# Shaping a Minibinder for 7,8-Dihydroneopterin Aldolase

The target is 7,8-dihydroneopterin aldolase from Bacteroidota, an enzyme of folate biosynthesis. The site considered here comprises a short helical stretch, a proline-containing loop and neighboring strand residues.

Target sequence, possibly a single domain of the enzyme: MSLIAIEGMQFYAHHGYYKEEQVLGGKYTVDIYMNVEVNEASLTDNLEKTINYEEVYKITKAEMEQRSKLIEHVCVRIAQRVKNNFTQIQSLKVRVSKFQPPLKGNVERVFFETEL

Starting binder, a helical protein of 74 residues: EILEFFEELLEELFDPSEREEAEEIFEEIIEEFPANSNINDVREALAERTDDDEGFRLMLLLYQYYQEEKLLNQ

Here is the predicted structure of the unmutated complex.
Amino acid sequence: MSLIAIEGMQFYAHHGYYKEEQVLGGKYTVDIYMNVEVNEASLTDNLEKTINYEEVYKITKAEMEQRSKLIEHVCVRIAQRVKNNFTQIQSLKVRVSKFQPPLKGNVERVFFETEL
Amino acid sequence: EILEFFEELLEELFDPSEREEAEEIFEEIIEEFPANSNINDVREALAERTDDDEGFRLMLLLYQYYQEEKLLNQ
């Protein structure tokens, strides 16, 4: 079992429960970790047999551009779509982080993370 | 220009009696904290000057938008 990951995908997006969040937007990151078996690409140097992280990014970007009230919802949408598009994935973990949430306390970020 | 955008949002989100105070607070904030300020300093200042969670959220989010816009225009 091997790990493929794309970390720190940065987005400015308009997710949030509050109207002001939806209008003004905020900063987010998405991290994706994919467990795959040792694949033919690793053994044969064949790009077509590996997970193309450019395609993972494109899927992630598309889902981040579709506003959700809850980061939980967009996180699950990303996980489902990535899992469905790459049959090599045995399991995956997706984390969506919202930076500088509008709280009076000094909180750098909140996140939701889901597996599969 | 940022103040004009703020005023439009206030009309949508606050009763008229609350708007003047909110505008005064935000004007003080953007004068006191130039765009390269630490966001936590701005957050603390807003928290001390506002009792209203909606006003706090709006002003903090608007200040963050202002910071991001300054970065994009460099």

The target's helical stretch runs from K19 to L24 and its loop from Q100 to V107, with Y12 and F99 on strands. The binder meets this surface with helices 1, 3 and 4. Each mutant is made from, and compared with, the best design so far, called the incumbent. All structures and binding effects are computed rather than measured, and may be mistaken.

## Around the target's helical stretch

We begin with F5W in binder helix 1, where the phenylalanine rests against target L24. What F5W produces is essentially unaltered predicted binding. The tryptophan makes no lasting target contact, while binder E12 gains contacts with target K19 and V23, and binder L13 reaches target E20. The original ring contact appears dispensable, but with no clear gain, F5 stays.

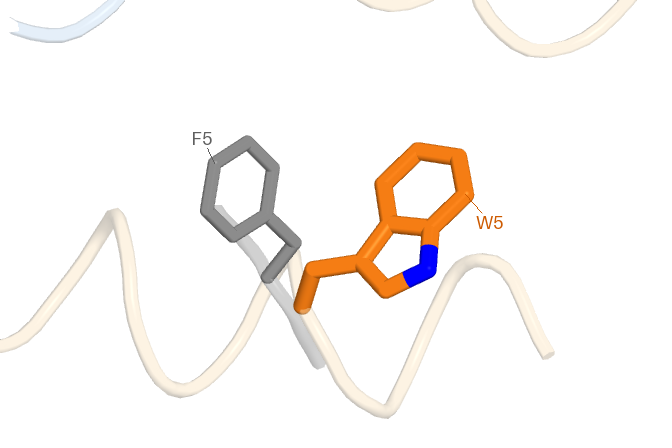
F5W, with the old binder laid onto the new pose, the old side chain gray and the new one orange; target residues, blue in close-ups, are here too distant to be drawn. Dashes in these pictures mark polar contacts in a single prediction; some don't hold up in repeat predictions, and the text doesn't count them.

E12A, also in helix 1, removes a glutamate that forms a salt bridge with target K19. One would expect this mutant to bind about as tightly as the incumbent. Alanine has no stable contact with the target, which suggests that the bridge contributes little, as is common for ion pairs exposed to water. The mutation is not kept.

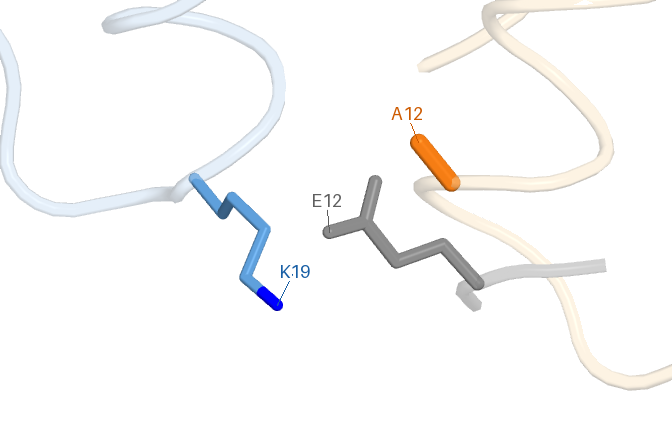
E12A beside target K19.

E54L replaces a helix 4 glutamate that only grazes target E20. Our model estimates that it greatly diminishes binding. The mutant cannot be placed reliably on the target, and E54 stays. So slight an original contact does not explain so large a loss.

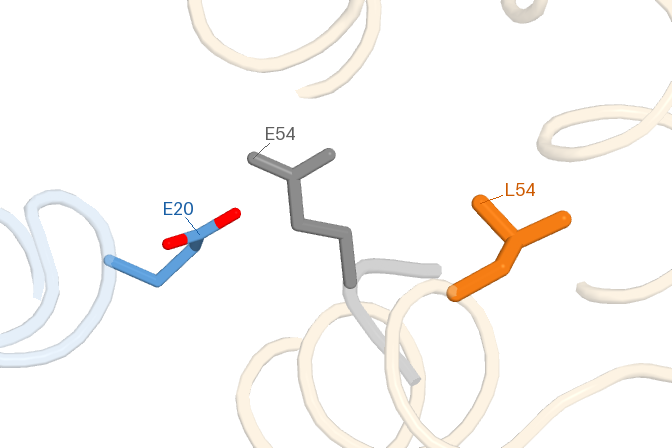
E54L beside target E20.

## Between the helical stretch and the loop

R57N+L61K changes two helix 4 residues. R57 lies against target Y18, E20 and P102 and forms a salt bridge with that glutamate, while L61 touches target E20, E21, L24 and P102. What the pair produces is much weaker predicted binding, with no dependable bound arrangement. Asparagine lacks arginine's reach and charge, and lysine puts a charge beside nonpolar target side chains. Either change could be responsible.

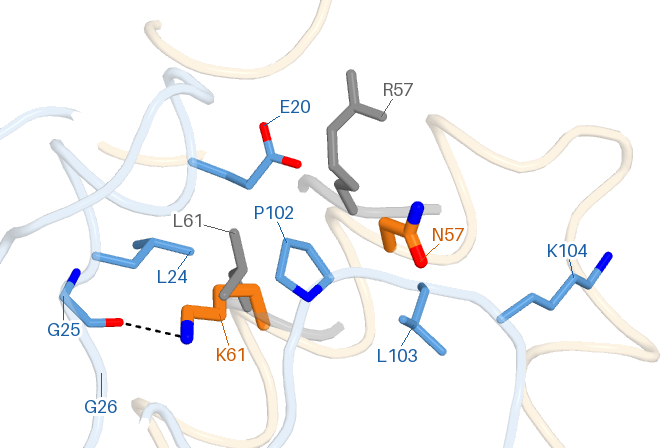
R57N+L61K among target residues including E20, L24 and P102.

F56W enlarges a helix 4 ring that sits against target L103 and K104. One would expect this mutant to bind more weakly than the incumbent. Tryptophan keeps both neighbors and adds target P102, but binder L61 loses its packing against that proline, and binder R43 its packing against target K104. The larger ring probably gains its extra reach by disturbing the side chains around it.

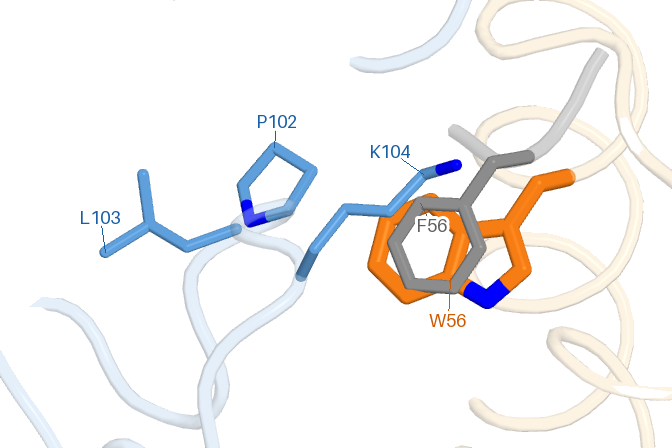
F56W with target P102, L103 and K104.

E12T+L61I+Y65F alters the binder's salt bridge to target K19, the leucine spanning the helical stretch and loop, and a helix 4 tyrosine resting on target L24. Our model estimates that the combination diminishes binding, so the starting design remains the incumbent. T12 hardly reaches target K19, I61 loses target E21, and F65 still meets target L24. Since E12A is tolerated, the branched isoleucine or the missing tyrosine hydroxyl seems the likelier cause.

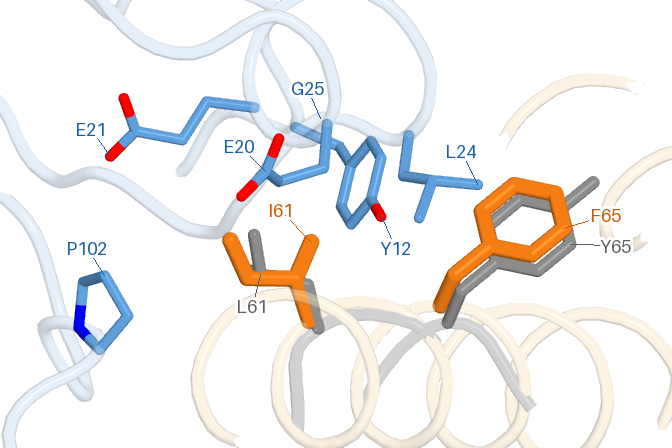
L61I+Y65F with target residues including Y12, E20, E21, L24 and P102.

## Along the target's loop

L60F changes a helix 4 leucine that just brushes target P101, P102 and L103. What it produces is tighter predicted binding, and this mutant becomes the incumbent. The ring settles against target Q100 and P102. Binder R43 gains a hydrogen bond to the backbone of target V107 and binder F56 reaches target P102, although binder Q64 loses its bond to the backbone of target Q100. A broad aromatic face suits proline and plausibly fills space that leucine leaves open.

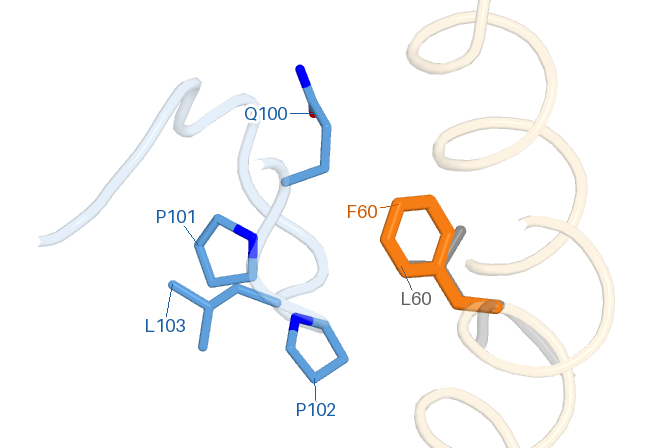
L60F with target Q100, P101, P102 and L103.

E44Q+R57L+F60N replaces that new ring, the arginine paired with target E20, and a helix 3 glutamate that hydrogen-bonds to target N106. One would expect this mutant to bind far more weakly than the incumbent. No convincing complex emerges. Losing both an ion pair and an aromatic surface is a reasonable explanation, though the individual costs are unknown.

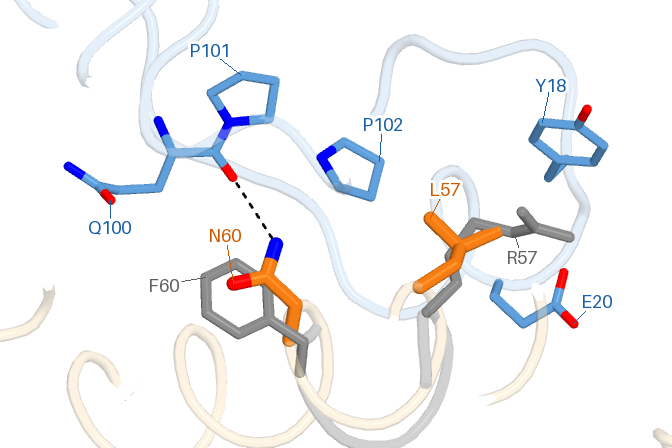
R57L+F60N with target Y18, E20 and Q100 through P102.

Next comes R43A+A47G+F56K. From helix 3, R43 hydrogen-bonds to target Q100 and N106 and to the target backbone at P101, L103, G105 and V107. A47 touches target K104, and F56 covers target P102 through K104. Our model estimates that these mutations sharply diminish binding, leaving the binder's placement uncertain. Alanine cannot supply arginine's hydrogen bonds, glycine tends to loosen helices, and lysine brings a like charge near target K104, so all three may contribute.

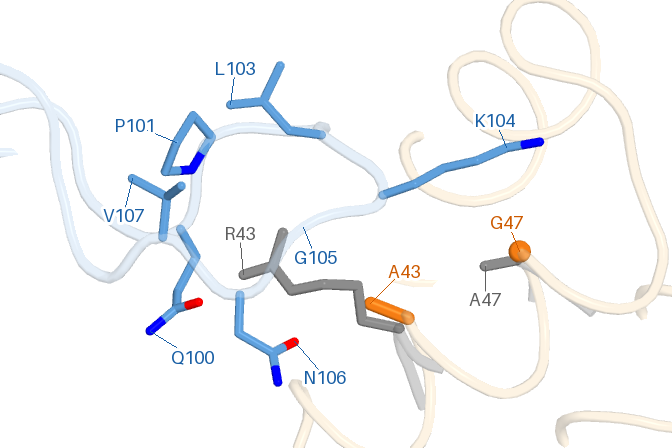
R43A+A47G, laid onto the earlier design's pose, with target Q100, P101 and L103 through V107.

## The loop and the neighboring strands

E44N+A47K+Y65K changes binder residues that contact target N106, K104 and L24, respectively. What the combination produces is tighter predicted binding, and all three mutations join L60F in the incumbent. N44 only skims target N106, K47 lies against target K104, and K65 touches target Y12 as well as L24.

Elsewhere, binder D53 regains a salt bridge to target K104 seen in the starting design, and helix 1 gains packing against target V23 and L24. Binder R43 loses its hydrogen bond to target N106. Lysine's long hydrocarbon stem may offer useful packing, but no single mutation can be credited.

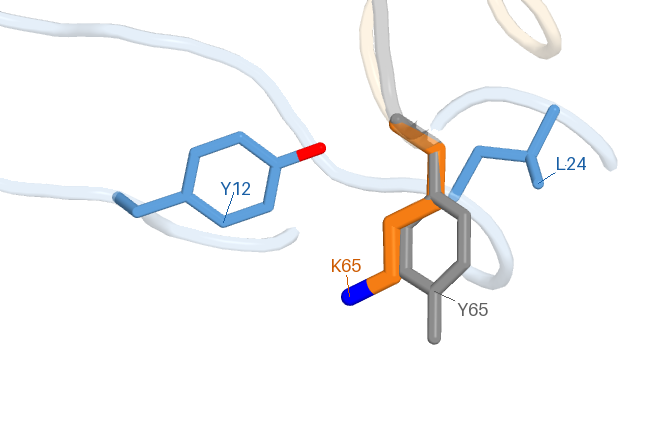
Y65K with target Y12 and L24.

F56A removes the ring lying across target P102, L103 and K104. One would expect this mutant to bind much more weakly than the incumbent, and it has no well-defined position on the target. Taken with F56W and the mutant containing F56K, this suggests a nonpolar space that phenylalanine fits closely and alanine leaves empty.

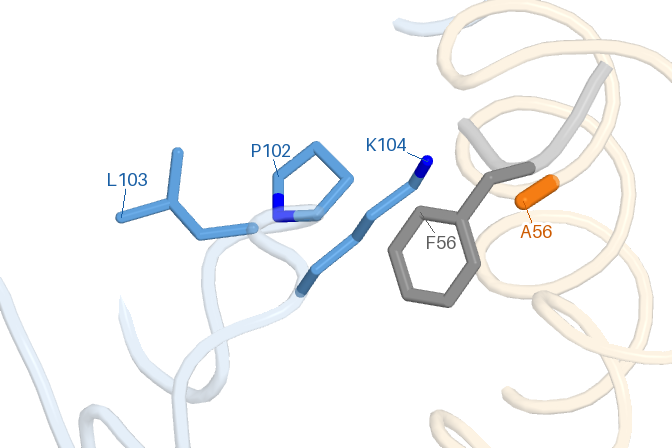
F56A, laid onto the earlier design's pose, with target P102, L103 and K104.

D53L+Q64E+E68A runs along helix 4. In the incumbent, D53 pairs with target K104, Q64 again hydrogen-bonds to the backbone of target Q100, and E68 leans on target Y12. Our model estimates that the mutations greatly diminish binding. L53 touches the lysine without complementing its charge, and E64 and A68 make only marginal contacts. The losses probably add up; glutamate, for instance, cannot donate a hydrogen bond as glutamine does.

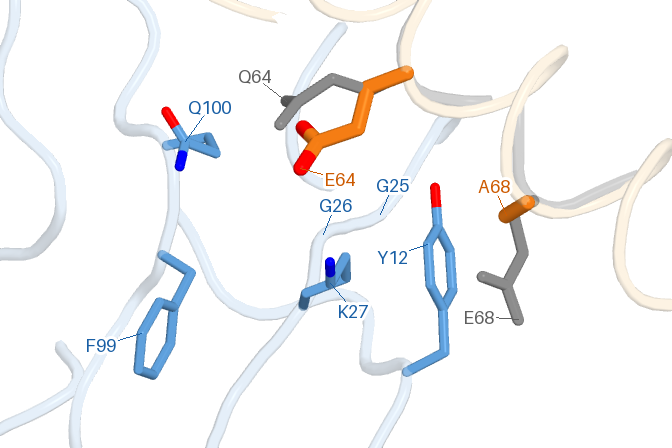
Q64E+E68A with target residues including Y12, K27, F99 and Q100.

R43M+F60H replaces the arginine bonded along the target loop's backbone and the ring against target Q100 and P102. What this pair produces is far weaker predicted binding. M43 scarcely meets the loop, and binder N40 loses target N106, whereas H60 keeps the ring's partners. The contacts point toward the missing arginine hydrogen bonds, although the more polar histidine may also be costly.

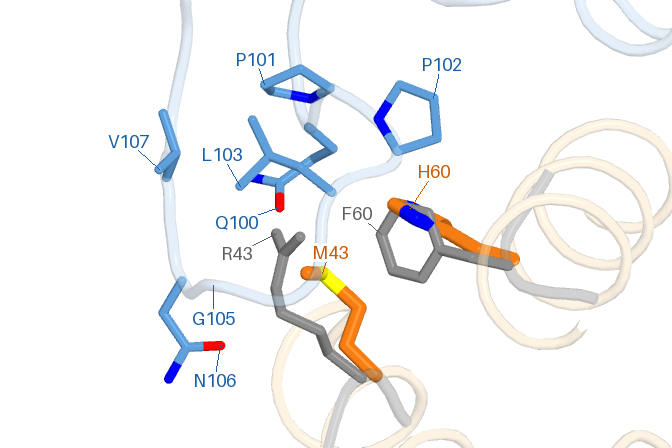
R43M+F60H with target Q100 through L103 and G105 through V107.

## Across the binding face

L13I+L61F changes two binder leucines. L13, in helix 1, now touches target E20, V23 and L24, while L61 touches target E20, E21, L24 and P102. One would expect this mutant to bind far more weakly than the incumbent. I13 retains only target V23, and the backbone hydrogen bond between binder E12 and target K19 disappears. F61 keeps all the leucine's neighbors, but touching the same residues need not mean fitting them equally well. Altered shape at either position may be the cause.

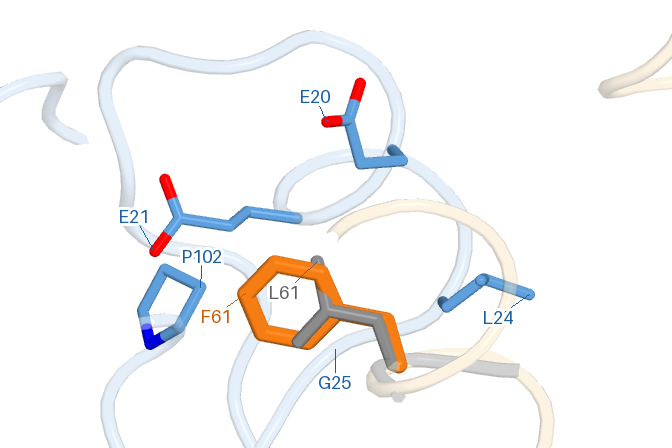
L61F with target E20, E21, L24, G25 and P102.

L13M changes only the leucine against target E20, V23 and L24. Our model estimates that it diminishes binding. Methionine meets target K19 instead, and binder E12 loses both its backbone hydrogen bond to that lysine and its contact with target V23. Both mutants at position 13 lose this bond, suggesting that leucine helps seat helix 1.

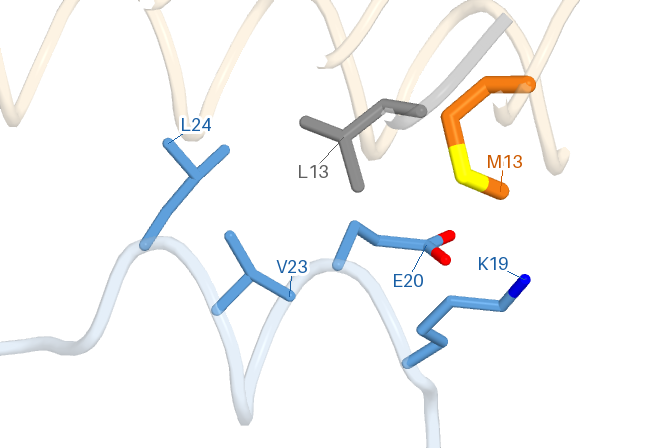
L13M with target K19, E20, V23 and L24.

A45K+E68Y changes a helix 3 alanine with no persistent target contact and the glutamate resting on target Y12. What the pair produces is tighter predicted binding, and both mutations enter the incumbent. Y68 lies against target Y12, K45 makes no lasting contact, and binder K47 gains a hydrogen bond to the backbone of target K104. Packing between the two aromatic rings is an attractive explanation, but an indirect effect of K45 cannot be excluded.

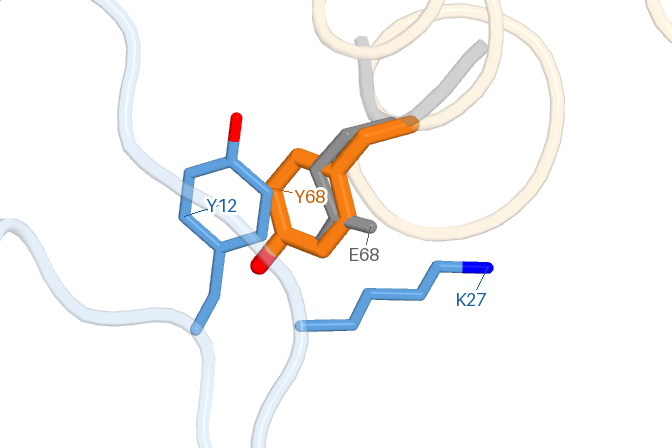
E68Y with target Y12 and K27.

R43Q+F60V+L62Q alters the loop-binding arginine, the ring now covering target Q100 through P102, and a helix 4 leucine against target L24. One would expect this mutant to bind much more weakly than the incumbent. Q43 makes only glancing contact with the loop, V60 retains only target P102, and Q62 still touches target L24, while the contacts of helix 1 rearrange. The shorter side chains at 43 and 60 probably cannot span the loop, and the incumbent stands.

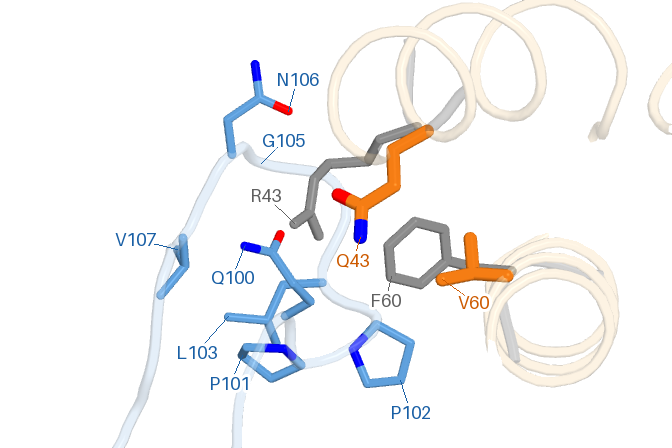
R43Q+F60V with target Q100 through L103 and G105 through V107.

## The interface as a whole

The best design carries E44N+A45K+A47K+L60F+Y65K+E68Y. It is predicted to bind far better than the starting design, and its interface is modelled with confidence.

Final sequence: EILEFFEELLEELFDPSEREEAEEIFEEIIEEFPANSNINDVRNKLKERTDDDEGFRLMFLLYQKYQYEKLLNQ

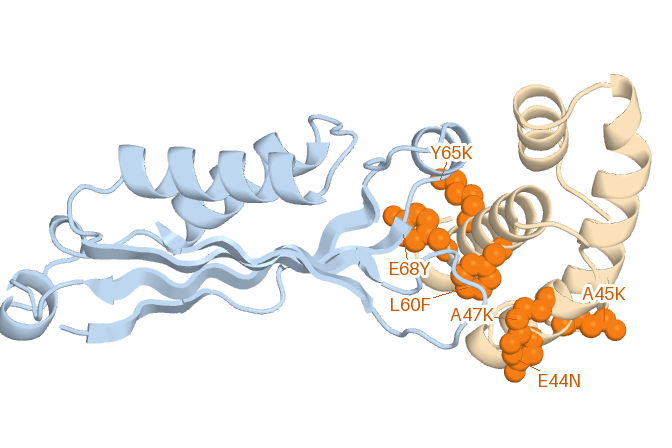
The final complex, with the target pale blue, the binder pale orange and side chains that differ from the start as orange spheres.

The predictions favor a binder that holds the target's loop with aromatic packing and hydrogen bonds. The clearest evidence, from single mutations, supports phenylalanine at binder positions 56 and 60, around target P102. Arginine at 43 supplies hydrogen bonds along the loop's backbone, and every mutant lacking it fares much worse, though each also carries other changes.

Against the target's helical stretch, the predictions favor leucine at binder position 13 and, on the evidence of combined mutations, leucine at 61 and arginine at 57, opposite target E20. The favored design also keeps an acid at 53 for target K104 and a hydrogen-bond donor at 64 for the backbone of target Q100. Lysine at 65 and tyrosine at 68 meet target Y12, each having arrived as part of a favorable combination.

Binder positions 5 and 12 tolerate the single substitutions tried. The changes to avoid are shrinking or enlarging the binder's F56, shortening its R43, R57 or F60, and reshaping its L13 or L61. Leucine at binder position 54 is also strongly disfavored, even though the glutamate it replaces hardly meets the target.